Side-chain recognition in a minibinder designed against an HK97 gp10 family phage protein

The target is an HK97 gp10 family phage protein from Intestinimonas, or possibly one domain of it: MQTAYLDRNALERLAADFNDLLREYPEWRREMYEEMGRAVLVEVQRGLGNGEAAGWQEAVVGSGGGYAAVRPKKETFTRDGGSGEPYAVGYVTNSIENGHKQEKGRYVPALGKKLVADRVAGKGAYLAARQRAEEIAYQAAERFAKKIQAKLQEG

The starting design is a minibinder of 88 residues: MKRKRFRFRYRGGRERIITVTYPEDGFNPPSPRRIKRRIQSIASKLSSILRILASGGLSDEDSEEIESLEEEVDEELEELFKELAKYQ

Modelled complex:
Amino acid sequence: MQTAYLDRNALERLAADFNDLLREYPEWRREMYEEMGRAVLVEVQRGLGNGEAAGWQEAVVGSGGGYAAVRPKKETFTRDGGSGEPYAVGYVTNSIENGHKQEKGRYVPALGKKLVADRVAGKGAYLAARQRAEEIAYQAAERFAKKIQAKLQEG
Amino acid sequence: MKRKRFRFRYRGGRERIITVTYPEDGFNPPSPRRIKRRIQSIASKLSSILRILASGGLSDEDSEEIESLEEEVDEELEELFKELAKYQ
Repeated sequence: MQTAYLDRNALERLAADFNDLLREYPEWRREMYEEMGRAVLVEVQRGLGNGEAAGWQEAVVGSGGGYAAVRPKKETFTRDGGSGEPYAVGYVTNSIENGHKQEKGRYVPALGKKLVADRVAGKGAYLAARQRAEEIAYQAAERFAKKIQAKLQEG
Repeated sequence: MKRKRFRFRYRGGRERIITVTYPEDGFNPPSPRRIKRRIQSIASKLSSILRILASGGLSDEDSEEIESLEEEVDEELEELFKELAKYQ
């Protein structure tokens, strides 16, 4: 007959560590997504440059804790657009990001000629930030994983 | 391909070294949800072992059940650390 040779105190400590992990997990997960969102926000702002559009962006962590997002602020408006009328900053941000049409053939008195192109190239700030987002996500997730490892290795 | 080594110690002070080879394309990346599920599963199995031990004497059947649960916990710990290594 093999006697159970487990150190009961060590087993109890291990079980307590796992229960502590379950108790702390939601906060550590939120901190991870906040770090991810903050880092991606910086990358988007860098890509947008020194204009007002950089200030229209925000980092948000989902209430369910399952994601972080960086996006234009939903209830912010600007008078940018040439008409003096307010526009949602998300609409203007999308135009900057993706490029926009301009009227080909429109006369521009300052140039004394008509425009020959019907498109303004986009900046691609969100696309570039997305390409870096995997690297940022790994760095934030690494810190999250190290907290778990440290808790278990102290037992 | 990346290789990472992790040192882990839990019972009796024995050190375990887990080597993980990571694909370059990041296929099947780790997720916090998978980590939570493994932590919950390990906690449940540890609770089961403690419940059997708290019942008093150990029959041969109880000892076999504890040994089986211990093997499952060891396997789940190894998988947990493999998953955590994907973040490194």

All structures and binding outcomes described here are computed, and none comes from an experiment.

The starting site is a largely hydrophobic surface formed by target helices. The binder's first helix lays I39, I42, L46, I49 and L50 along the target from L11 to L22. Its second helix brings L77 and L80 against target F18, while F81, L84 and Y87 cover the target from A141 to L152. The binder's first strand touches target L14, L152 and Q153. Each trial edits the template, meaning the best binder so far, and is judged against it.

Trial 1. L53E/L77Y gives a poorer predicted binder. In the template, binder L77 rests against target F18, while L53 only grazes target R8 and L11. The variant cannot be placed reliably, so its contacts are unknown. A larger, hydroxyl-bearing ring may fit badly beside F18, but the new charge at position 53 could also contribute.

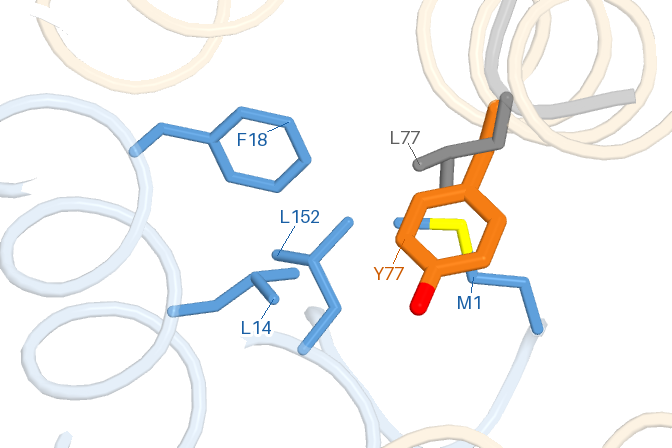
L77Y is shown near target L14, F18 and L152, with the old side chain gray, the new one orange and target residues blue. Here and below, any dashes link polar atoms that lie close in one sampled model; only those that persist from model to model count as bonds in the text.

Trial 2. With Y87M/Q88F, predicted affinity decreases. Binder Y87 originally covers target A141 and A145, and Q88 lies at the fringe of the interface. No dependable pose emerges after the edits. Alanines leave room for a broad ring to lie against a helix, and flexible methionine may cover that surface less well, although its effect is not isolated.

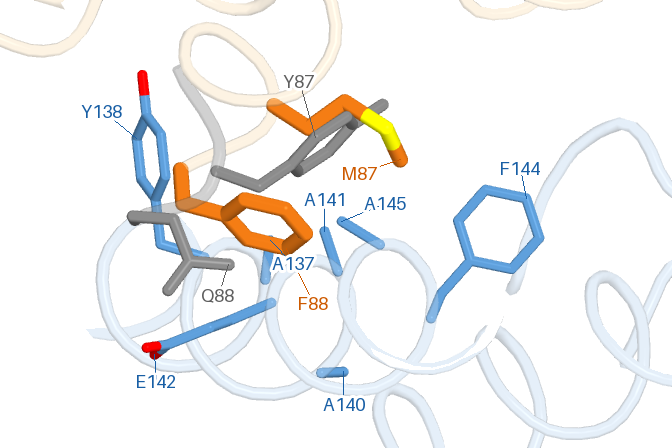
Y87M/Q88F is laid onto the template's pose, beside target Y138, A141, E142 and A145.

Trial 3. R33I/Q88W is expected to hurt binding. Binder R33 only brushes target Y25, and Q88 has glancing contact around target E142 and A145. Both edits put hydrophobic groups at polar, peripheral positions, but the variant has no well-defined pose, and these faint contacts do not explain the loss.

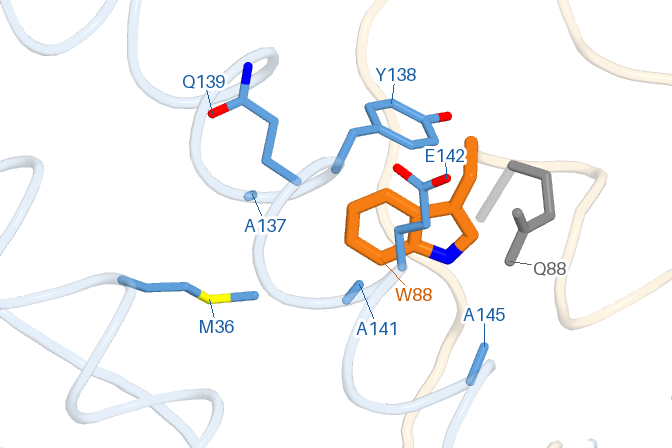
Q88W is overlaid on the template's pose, near target Y138, A141, E142 and A145.

Trial 4. The R9L/L80K variant is predicted to bind much more weakly. Binder R9 scarcely reaches target L152 and Q153, whereas L80 belongs to the hydrophobic cluster around target F18. The new arrangement is uncertain, but the cost of burying a charged lysine makes L80K the likelier cause. The starting design remains the template.

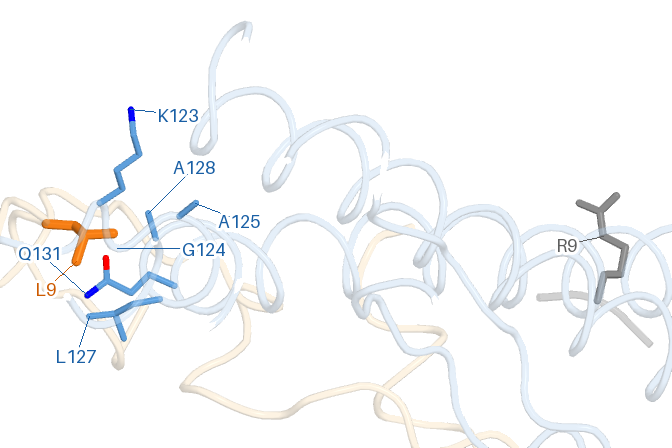
R9L is superimposed on the template's pose, with target K123, L127, A128 and Q131.

Trial 5. K4R/V20I yields a far better predicted binder. Binder V20 has no lasting target contact, but in the shifted pose I20 sits against target M36, V40 and A68 and forms a backbone-to-backbone hydrogen bond with A68. Binder R16 gains target E97 and Y126, and binder I17 gains target A69. Meanwhile, the first strand gives up target L14, L152 and Q153. Isoleucine favors strands and offers more hydrophobic surface than valine, which may help the binder's second strand pair with the target's strand. Position 4 makes no steady contact before or after, yet its contribution cannot be excluded. Both edits enter the template.

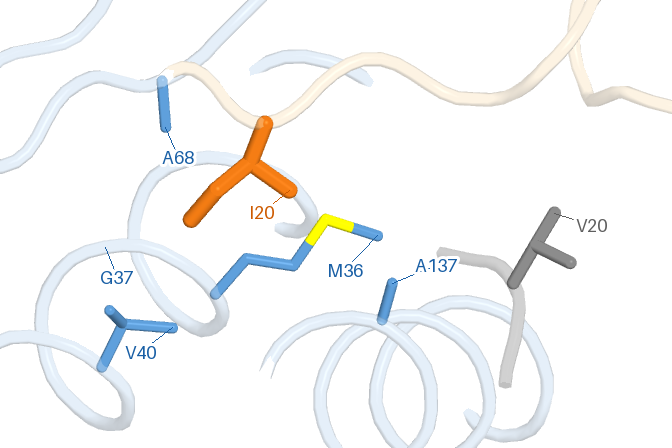
V20I is shown with target M36, V40 and A68, with the old binder laid onto the new pose.

Trial 6. On making R16I/I17T, predicted affinity decreases sharply. Binder R16 lies against target N94, E97 and Y126, with a backbone hydrogen bond to N94, and binder I17 meets target A69 and R71. The variant adopts a different pose in which neither new residue keeps hold of the target. Arginine's reach and positive charge plausibly suit the polar patch around E97 in a way that isoleucine cannot.

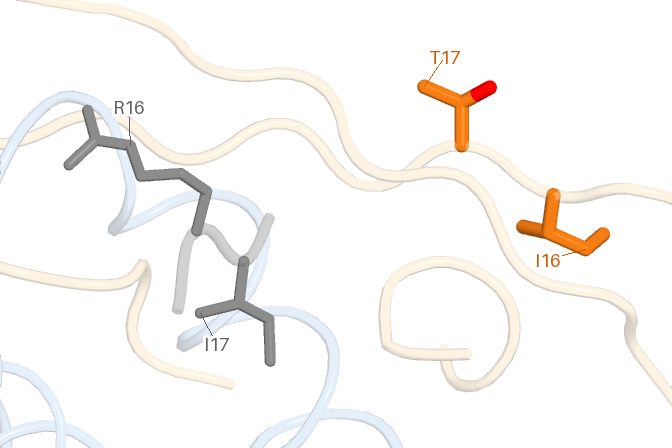
R16I/I17T is shown with the old binder laid onto the new pose and no target residue near enough to draw.

Trial 7. K82E/Y87F is predicted to bind more weakly. Binder position 82 has no persistent target contact with either charge. F87 retains the tyrosine's contacts with target A141, E142 and A145 and adds a backbone hydrogen bond to target Y138. These contacts do not account for the decline, which could stem from the lost hydroxyl or the charge reversal.

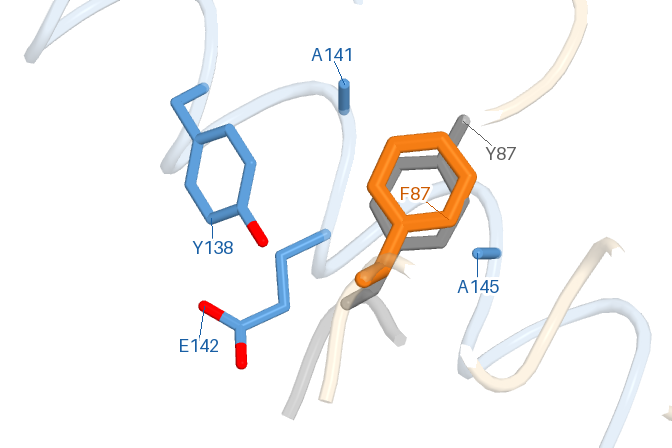
Y87F is shown beside target Y138, A141, E142 and A145.

Trial 8. With I17T/Y22W, predicted affinity increases. Binder T17 keeps target R71 but loses A69. At binder position 22, tryptophan preserves contact with target A141, gives up a backbone hydrogen bond to Y33 and reaches M32. Binder F6 also settles onto target M36, A137 and Y138, while binder P29 and I39 lose target Y138 and I148, respectively. The larger indole may fill this hydrophobic region better, though neither edit is tested alone. Since I17T is tolerated here, R16I becomes the stronger suspect in trial 6. The template now carries K4R/I17T/V20I/Y22W.

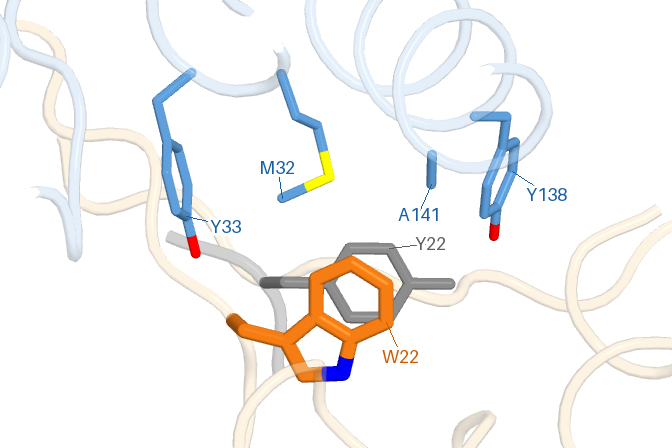
Y22W is shown among target M32, Y33, Y138 and A141.

Trial 9. T17W/P32W makes a poorer predicted binder. The pose shifts, and binder residue 17 moves from target R71 to P72. Binder W32 keeps the proline's backbone hydrogen bond to target Y25 and its contact with F144, but trades packing against Y25 and R29 for M32, A141 and A145. Although the binder's helices gain target L11 and Q149, its F6 loses target M36, A137 and A141. The added bulk may therefore disturb more useful packing than it creates.

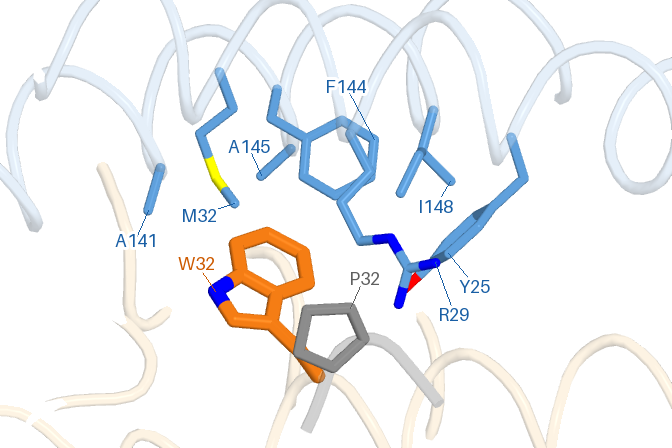
P32W is shown with target Y25, R29, M32, A141, F144 and A145.

Trial 10. Q40W/L50W is expected to hurt binding severely. In the template's first helix, Q40 meets target L22, and L50 meets target L11 and E12. The variant finds no convincing placement. These helices may already lie too close to admit tryptophan at one or both positions.

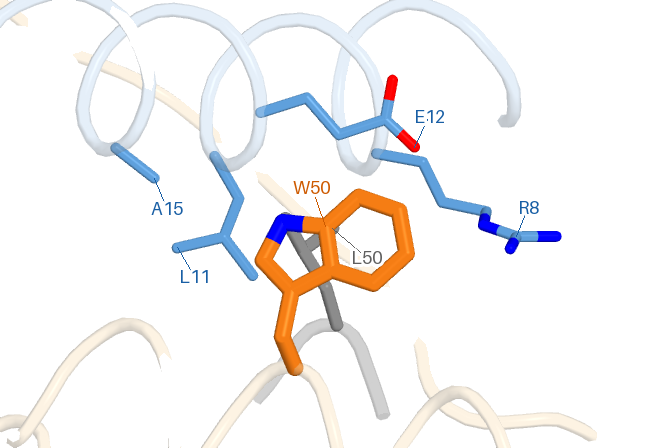
L50W is shown near target R8, L11, E12 and A15.

Trial 11. R5G/R14I is predicted to bind far more weakly. Binder R5 has packing and a backbone hydrogen bond with target Y138, and glycine retains neither. Binder I14 does press against target G90, Y91 and N94, which R14 only skims. As the pose shifts, binder I20 gains a backbone hydrogen bond with target V70, but binder F6 leaves target M36, A137 and Y138. A more flexible glycine loop may release F6, at a cost the new contacts fail to repay, though R14I could also drive the shift.

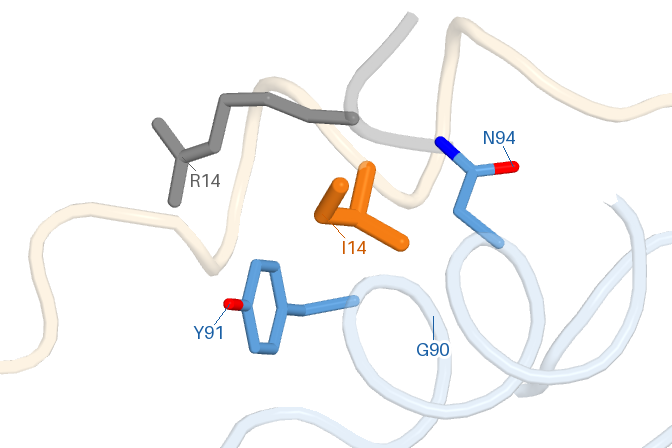
R14I is shown beside target G90, Y91 and N94.

Trial 12. For I18V/L84K, predicted affinity decreases greatly. Binder I18 nestles among target V40, Y126, A129 and R130 while its backbone pairs with target V70. Binder L84 contacts target A145, I148 and Q149. No trustworthy pose is available for the variant. Valine may underfill the first site and lysine may bring charge into the mostly nonpolar second, but their shares of the loss cannot be separated.

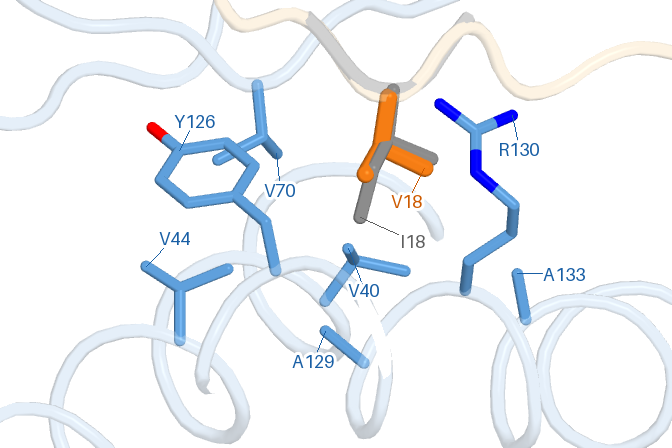
I18V is shown among target V40, V70, Y126, A129 and R130.

Trial 13. The I20M/A43V variant is a poorer predicted binder. Binder M20 retains target M36 and A68, including the backbone pairing, and also touches V40. Binder V43 rests on target F18, which alanine hardly reaches, while binder Y10 loses target Y126. Added contact evidently does not ensure a better fit. Methionine may support the strand less well than isoleucine, or valine may be less comfortable than alanine in the helix.

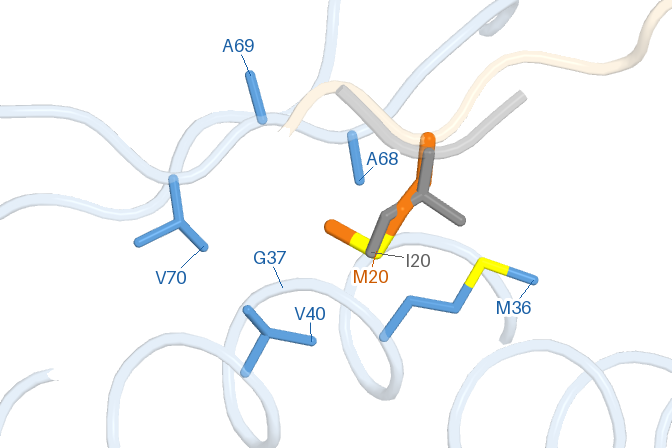
I20M is shown with target M36, V40, A68 and V70.

Trial 14. I18T/I42S is expected to hurt binding badly. Binder I18 occupies the pocket by target V40 and Y126, and binder I42 lies against target F18. The variant's pose is unresolved. Both edits substitute a smaller, hydroxyl-bearing side chain, probably sacrificing hydrophobic burial. The result agrees with trial 12 on the value of I18, although each trial also alters a helix contact.

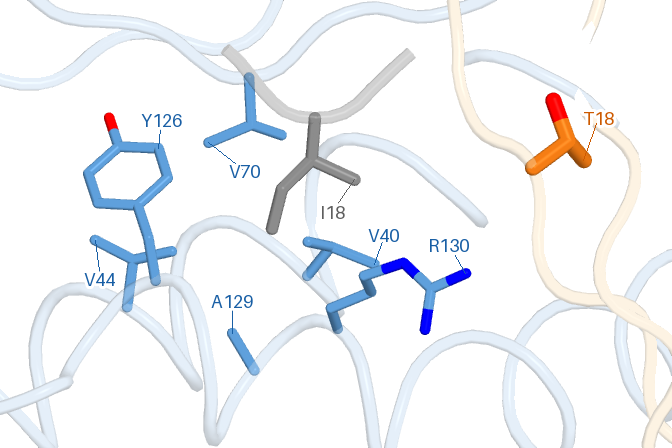
I18T is laid onto the template's pose, among target V40, V44, V70, Y126 and A129.

Trial 15. T17Y/Y87N is predicted to bind more weakly. Binder Y17 touches target R71 just as threonine does. Binder N87 leaves the tyrosine's patch of target A141, F144 and A145 and hydrogen-bonds to Y138 instead. Binder W22, P29 and P30 gain contacts, but F6 loses target M36, Y138 and A141. The new polar bond may be poor compensation for the lost aromatic packing, though T17Y could share the blame.

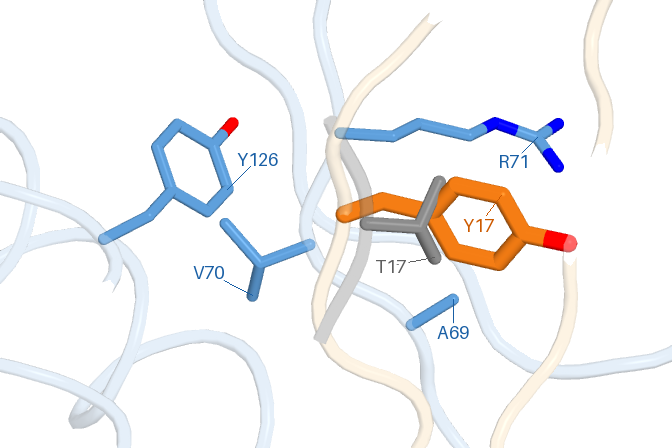
T17Y is shown near target A69, V70, R71 and Y126.

Trial 16. R4K/W22Y, which restores two starting residues, gives a far poorer predicted binder. Binder Y22 regains its backbone hydrogen bond to target Y33 but lacks the tryptophan's packing against M32 and A141. Binder P32 also loses its packing against target Y25, and binder R33 its backbone hydrogen bond to that residue. R4K removes a like-charge approach to target R130, which by itself would not explain a loss. The contacts thus point toward the indole as important, without ruling out a role for R4, and the template is kept.

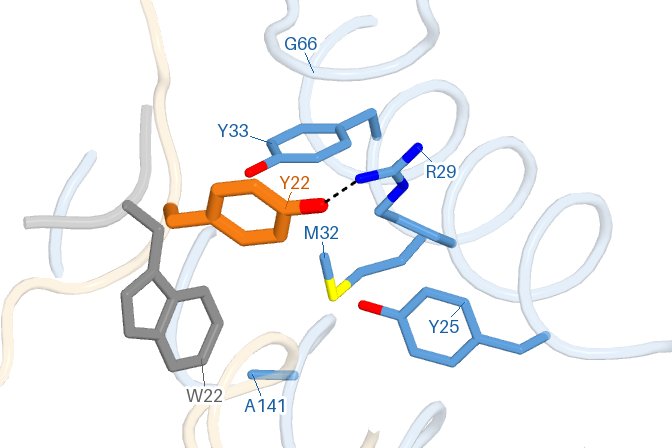
W22Y is shown with target Y25, M32, Y33 and A141.

The best design overall comes from trial 8. It carries K4R/I17T/V20I/Y22W and is a far better predicted binder than the start, with a confidently modelled interface: MKRRRFRFRYRGGRERTITITWPEDGFNPPSPRRIKRRIQSIASKLSSILRILASGGLSDEDSEEIESLEEEVDEELEELFKELAKYQ

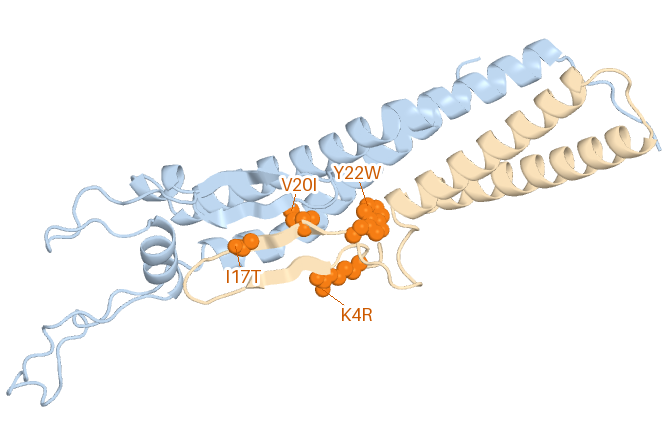
The whole final complex is shown with the target pale blue, the binder pale orange and the side chains that differ from the start as orange spheres.

Against this target, the predictions favor a binder that combines helix packing with strand pairing. Because every trial changes two residues, the preferences at single positions remain inferences. On the binder's second strand, isoleucine is favored at 18 and 20, where the backbone pairs with target V70 and A68 and the side chains meet target V40 and M36. Large aromatic groups suit the neighboring surface, with binder W22 against target M32 and A141, binder F6 against target M36, A137 and Y138, and binder Y87 across target A141, F144 and A145. The polar patch of target N94, E97 and N98 appears to suit the long, positively charged R16 of the binder.

On the binder's helices, the predictions favor retaining aliphatic I39, I42, L77 and L80 around target F18, along with L50 by target L11 and L84 by target I148. They disfavor variants that put charged or small polar groups into these hydrophobic contacts, add tryptophan along the first helix, replace Y87, or win new contacts at the expense of those made by binder F6.